User: The target is a DUF4369 domain-containing protein from Pedobacter.

Target sequence: MKHFIYLFLLCISSFTSLAQSIKFTIQGSLKDTKKAKFAYLTTLSHQVPISSDKLLMVTPIKDGKFNFRGTFELDNNTYQHAAVFIEERGNISKEELISKFGQLILITDREKNFKHIILEDIDLVIAEPDQMKTSRIASGGKQTRILYEWFAALRSKNGKLLDFVRKFPDAQMSLDAVAEASSGISPLNQDKLEAAFGSPKELYTLLSERLKKSEKGMALRKKIYHIK

Starting binder: MEEDEDEEEDEAVQKFFKFLVFLYKKLKKMSSSPKGKKLLKIVERYLRWFIYFYFDPGSDPEDFKDIVEDFDEEFRAALKQ

This is the structural model for those sequences.
Amino acid sequence: MKHFIYLFLLCISSFTSLAQSIKFTIQGSLKDTKKAKFAYLTTLSHQVPISSDKLLMVTPIKDGKFNFRGTFELDNNTYQHAAVFIEERGNISKEELISKFGQLILITDREKNFKHIILEDIDLVIAEPDQMKTSRIASGGKQTRILYEWFAALRSKNGKLLDFVRKFPDAQMSLDAVAEASSGISPLNQDKLEAAFGSPKELYTLLSERLKKSEKGMALRKKIYHIK
Amino acid sequence: MEEDEDEEEDEAVQKFFKFLVFLYKKLKKMSSSPKGKKLLKIVERYLRWFIYFYFDPGSDPEDFKDIVEDFDEEFRAALKQ
């Protein structure tokens, strides 16, 4: 019994270690260095519900430039949300960020100073460090560009989410987009949501066979088609 | 405070976000019924969409006005069930 438990735990641990990891190089440049002393990179999530954060990095800004380089272990996903922000202090800890911002309140006090990215190779040009969301992707950022296309599709409505999934049928974000668009639907809002975004069945059909056959894709299919 | 038109819009956007967070916290504590769970899912979706739009530099005040109006319609409809 104990030998099988240890072996099973080792196997689980090995699967987790071998699942996926991301190497990233994030570079930023800015002209206005007034009060812009340190850059931070974090996976502190502002999603709902707020996920635990495993990454916080800090580097001094030198000659208007900074970089972050490292690796991050993914769980069962193929991408990781992250944020870049600029501060005058270099000693902000995870504990300080969590205690100051709380779970969902983090967004209201600091969102102007955060650039939302996907953790990947990306070059940022920062015109206004106190308005980080306006920072431009100068190069790289393949997944981050897909993320912002997803946001644009959500804003635009009028079938744009269908176009987004059609454009990126094998992207994990498209599977998440279909899952999110199908959540919380009720008979009272169904017609409006489907007119805006397309039906869950239409969206799901556009996903690649690889995503449909994934664990998450199969679970989503059961929900969309009401299968036990 | 004339350039404060953006500050007033930002304050209104932040007030709506804080209202959604308040609803989320209340419903999370109290949502043991099917109706309560449905209301919570609606609030969660609009919180996520608000966050996505807020981080997107391409969003404008009309996009946030749309979120407010859509949420009001869906939440009120769900309350009537």

All structures and binding effects here are model predictions, so experiments might show something different.

The first trial is G58N, at a binder loop glycine that only grazes the target's R155. What happens?

Reply: Predicted affinity is essentially unchanged. Asparagine also just brushes R155, and the binder's D63 loses its salt bridge to that arginine. The starting design remains the reference, the best so far, on which each new swap is made.

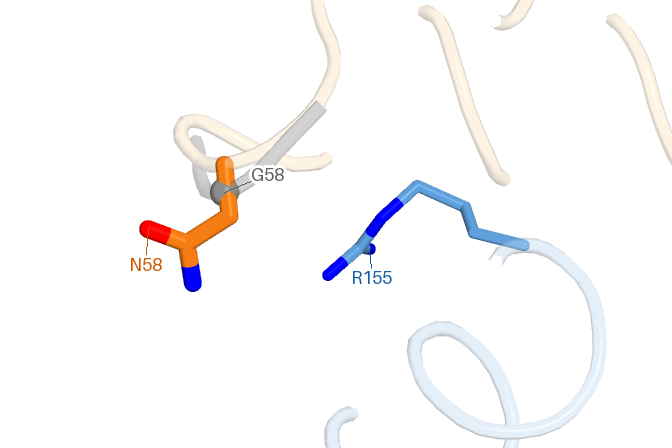
G58N beside target R155, with the old side chain gray, the new one orange and target residues blue. The close-ups each come from a single predicted structure, whose polar contacts are dashed; the text goes by what most predictions agree on, which may be fewer bonds.

User: What about K25L in helix 1, where the lysine has no lasting contact with the target?

Reply: This is expected to be a weaker binder. Leucine finds no steady partner either, and binder D56 loses contact with target Y148. The contacts offer no clear explanation.

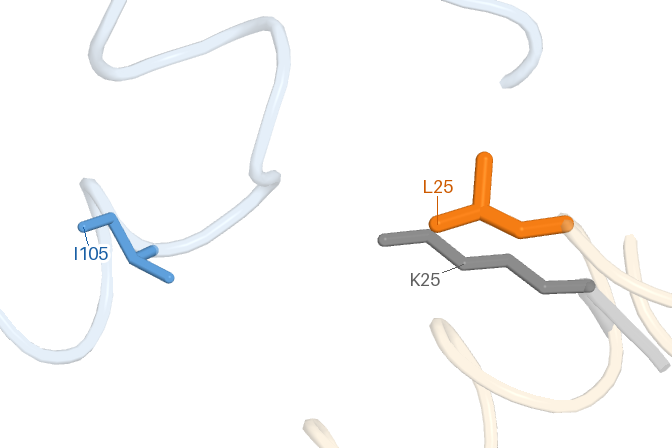
K25L, shown with target I105.

User: Binder Y24, also in helix 1, rests against target V48 and L104. How does Y24K fare?

Reply: Predicted affinity falls sharply, and the binder can no longer be placed reliably. A charged, flexible lysine is probably a poor substitute for an aromatic ring against these hydrophobic side chains.

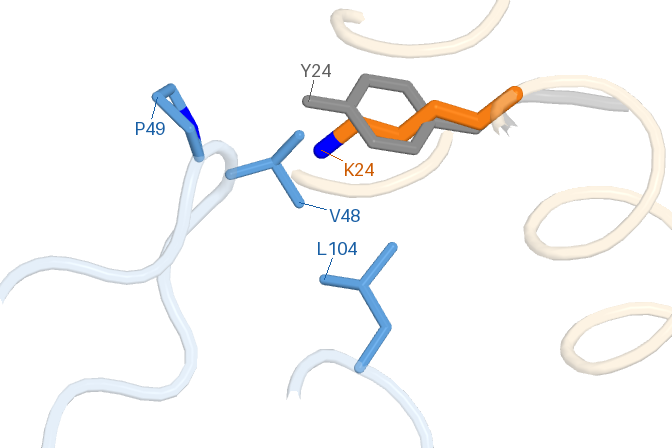
Y24K laid onto the earlier design's pose, with target V48, P49 and L104.

User: In helix 2, binder F55 touches target H46, E111 and F114. What does F55N do?

Reply: It is expected to enhance affinity, and this design becomes the reference. N55 keeps the F114 contact, while binder D10 now meets target R110. A small amide may suit this partly polar patch better than a bulky ring.

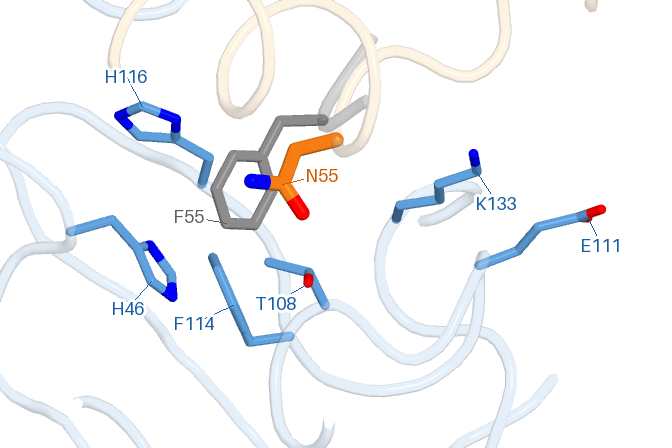
F55N among target H46, E111, F114 and H116.

User: Its neighbour Y54 makes a backbone hydrogen bond to target K133. What about Y54F?

Reply: Predicted affinity falls, so the swap is set aside. F54 retains that bond and adds contacts with target I107 and D109, which leaves the decline unexplained.

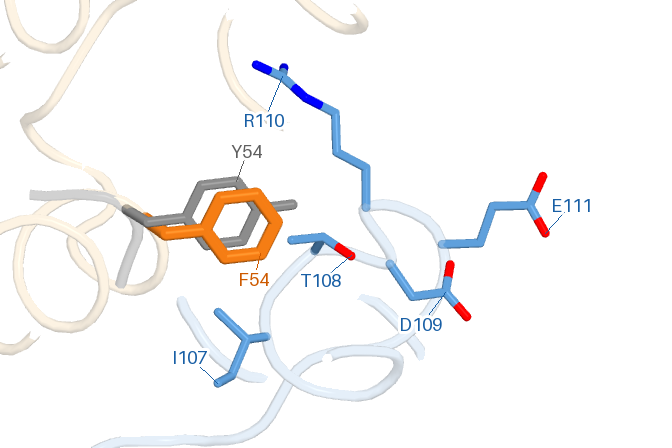
Y54F with target I107, D109 and E111.

User: Binder Y52, in helix 2, lies against target H116 and F151. How does Y52F do?

Reply: The variant is expected to be a much weaker binder, and no dependable binding arrangement emerges. Only the hydroxyl is removed, which suggests it matters, although the reference's contacts don't show why.

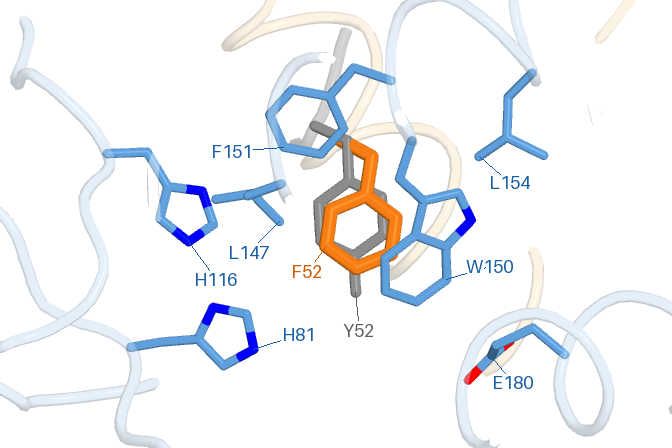
Y52F amid target H116, W150, F151, L154 and E180.

User: The next trial pairs K38Y in helix 2 with D66E in helix 3. K38 touches target G184, and D66 scarcely reaches target K157. What is the result?

Reply: Predicted affinity rises, and both swaps enter the reference. Y38 lies along target G184 and S186 and hydrogen-bonds to S186, while E66 forms a salt bridge with K157, plausibly through its longer reach. Binder Y52 and E74 also gain hydrogen bonds to target E180 and N189, respectively. Either swap, or both, could be responsible.

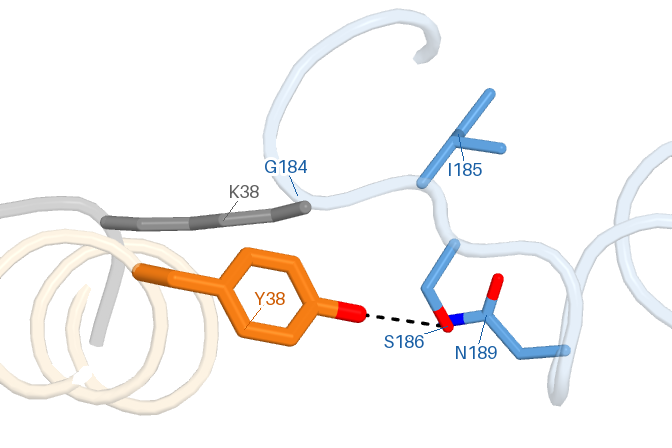
K38Y beside target G184, I185, S186 and N189.

User: Binder Y52 now contacts target H116, F151 and L154 and hydrogen-bonds to E180. What does Y52F do here?

Reply: It is expected to reduce affinity greatly. F52 sits against target W150, F151 and L154 but cannot hydrogen-bond to E180, and binder W49 and D56 lose some packing. Hydrophobic contact apparently cannot make up for the hydroxyl.

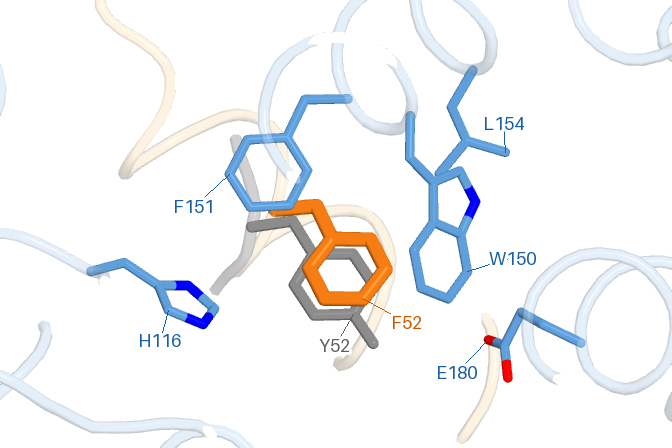
Y52F with target H116, W150, F151, L154 and E180.

User: And Y54F on this reference? The tyrosine now touches target L106, alongside its backbone bond to K133.

Reply: This time it is expected to give a stronger binder, and F54 is carried forward. The ring trades L106 for target I107 and the backbone bond holds. Binder R45 gains contact with target L193, while binder W49 leaves target L154. Phenylalanine may suit the nonpolar I107, but it also touches I107 in the earlier, unfavorable trial, so the benefit seems to depend on the swaps adopted in between.

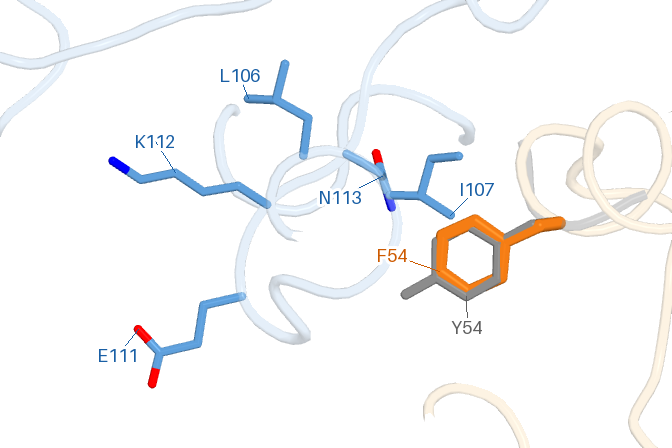
Y54F near target L106, I107 and E111.

User: With F54 in place, binder Y52 touches target F151 and L154 and still bonds to E180. What comes of Y52F?

Reply: Again, predicted affinity falls steeply. F52 nestles against target W150, F151 and L154 without the E180 bond, and binder Y38, K41 and R45 lose contacts too. The same outcome across different backgrounds points to a need for the hydroxyl.

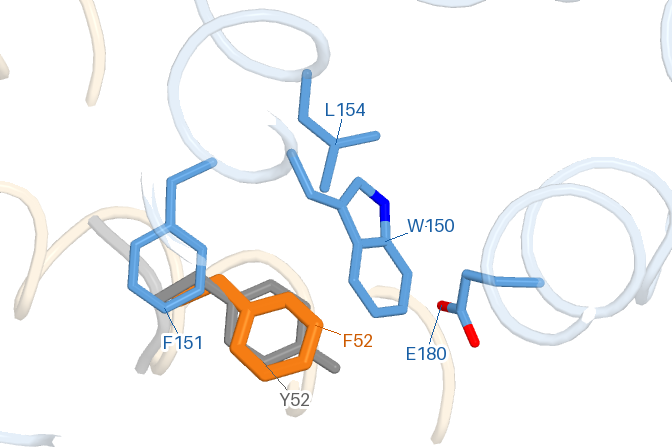
Y52F surrounded by target W150, F151, L154 and E180.

User: Binder R45, in helix 2, hydrogen-bonds to the target backbone at S183 and G184 and touches L193. What about R45K?

Reply: The swap is expected to reduce affinity. K45 keeps the S183 bond and meets target E180, but gives up G184 and L193. Binder Y38 also trades its hydrogen bonds for one to the backbone of target I185. Since the charge is preserved, arginine's broad, multi-donor tip is probably what suits this loop.

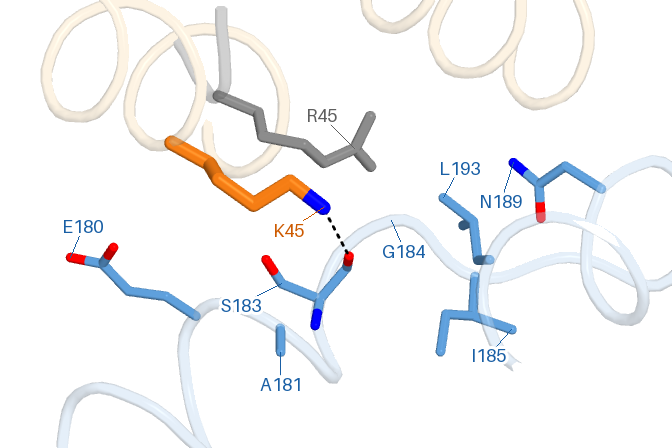
R45K with target E180, S183, G184 and L193.

User: In the binder's loop, D56 touches target F151 and forms a salt bridge with R155. How does D56M fare?

Reply: A much weaker binder is expected. Methionine contacts target F151 and L154, but the salt bridge is gone, the binder shifts, and its Y38 loses the bonds to target S186 and N189. The charge pair likely helps hold the binder in position.

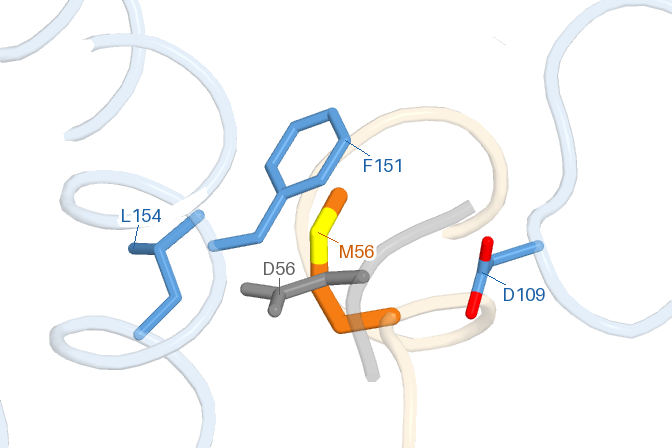
D56M with target D109, F151 and L154, the old binder laid onto the new pose.

User: Binder F53, in helix 2, leans on target L154 and R155. What does F53Y bring?

Reply: Predicted affinity falls. Y53 keeps those contacts and even adds a hydrogen bond to the L154 backbone. Perhaps stripping water from the hydroxyl costs more than the bond returns, but the contacts alone don't say.

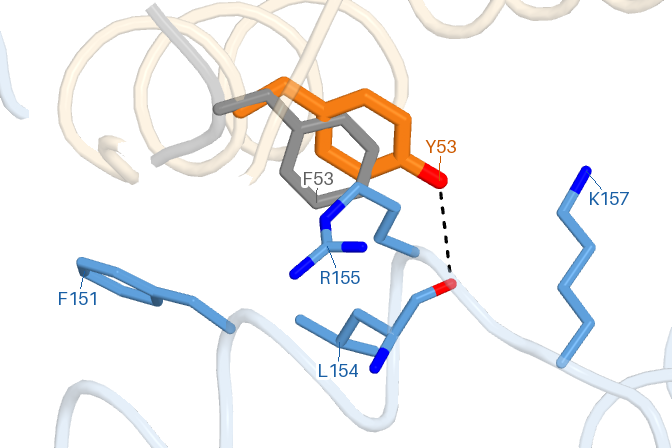
F53Y next to target F151, L154, R155 and K157.

User: What of K28V, at a helix 1 lysine with no persistent target partner?

Reply: Predicted affinity stays about level, and the reference stands. Valine makes no stable contact either, which may explain the indifference, though binder K18 slips off target L104.

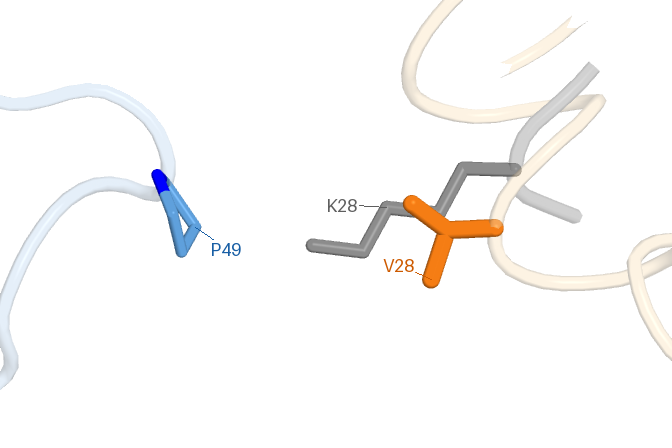
K28V, shown with target P49.

User: This trial combines F17P and V21Q in helix 1. Both old residues touch target L104, and F17 also meets I107. What happens?

Reply: Together they are expected to reduce affinity. P17 only skims target T108, Q21 stays on L104, and binder R48 and I51 lose contact with target V48 and H46. Proline may disturb the helix as well as removing the ring, and glutamine is polar for a leucine partner, but their effects cannot be separated.

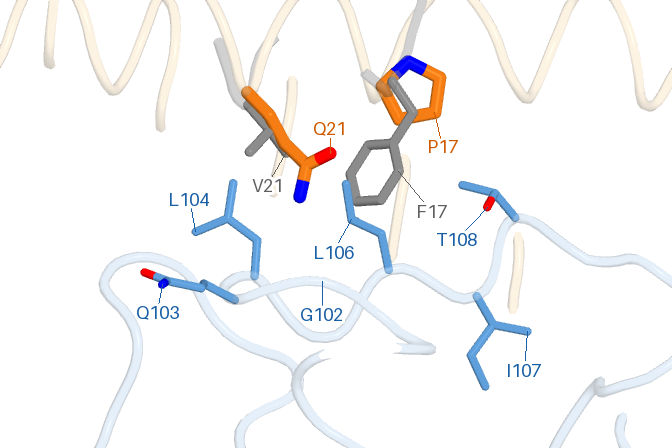
F17P and V21Q with target L104, I107 and T108.

User: Binder S59, in the loop, makes only glancing contact with target R155. How about S59Y?

Reply: There is a large fall in predicted affinity. Tyrosine hardly engages R155 either. Binder D63 gains a salt bridge to it, while binder K18 and R48 lose contact with target L104 and V48. These changes don't readily explain so large an effect.

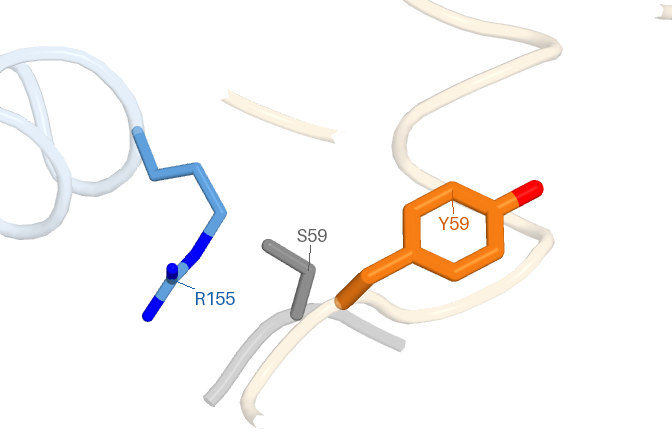
S59Y beside target R155.

User: What about D10Y in helix 1 with E66D in helix 3? D10 just brushes target R110, and E66 has its salt bridge to target K157.

Reply: The pair is expected to reduce affinity substantially. Y10 settles against R110, but D66 hardly reaches K157, and binder K18, Y38 and K41 lose contacts. The broken salt bridge is a plausible cause, though D10Y may contribute.

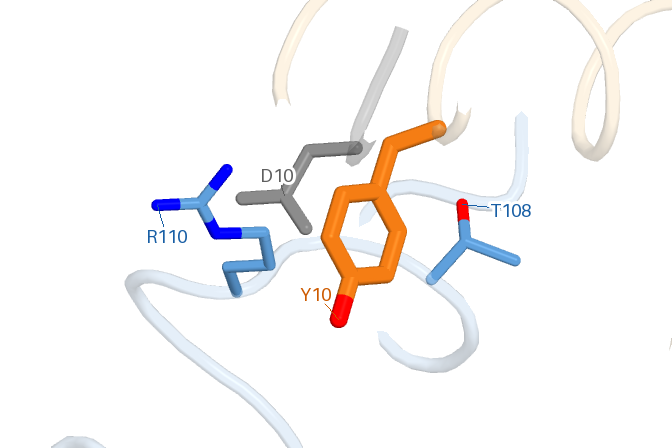
D10Y near target T108 and R110.

User: Which design is best overall?

Reply: The one carrying K38Y, Y54F, F55N and D66E. It is expected to be a much stronger binder than the starting design, and its interface is modelled with confidence.

Final binder: MEEDEDEEEDEAVQKFFKFLVFLYKKLKKMSSSPKGKYLLKIVERYLRWFIYFFNDPGSDPEDFKEIVEDFDEEFRAALKQ

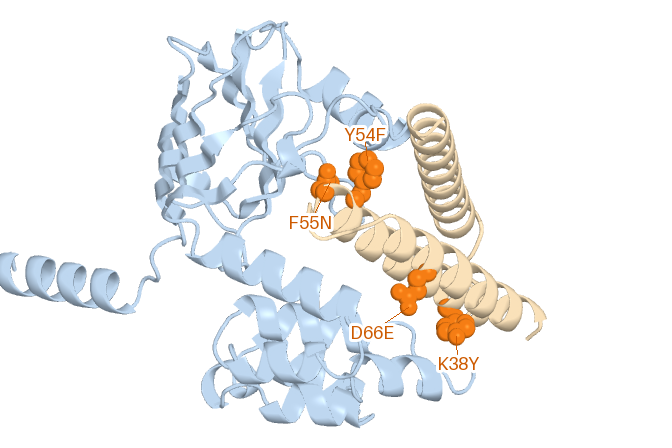
The final complex, with the target pale blue, the binder pale orange and side chains that differ from the start as orange spheres.

User: What does this target want from a binder?

Reply: The predictions favor an interface built around helix 2. They call for tyrosine at 52, with its ring against target F151 and L154 and its hydroxyl toward E180, arginine at 45 for the target backbone at S183 and G184, and phenylalanine at 53. Small, polar asparagine is preferred to phenylalanine at 55, while phenylalanine at 54 helps only with Y38 and E66 present.

That pair is favored together, with Y38 bonding to target S186 and N189, and E66 to target K157. Binder D56 supplies another acid, facing target R155. On helix 1, the predictions favor aromatic Y24 and the hydrophobic pair F17 and V21, covering target V48, L104 and I107.

They disfavor removing the hydroxyl at 52 or the charge at 56, lysine at 24 or 45, tyrosine at 53 or 59, leucine at 25, and the combinations F17P with V21Q and D10Y with E66D.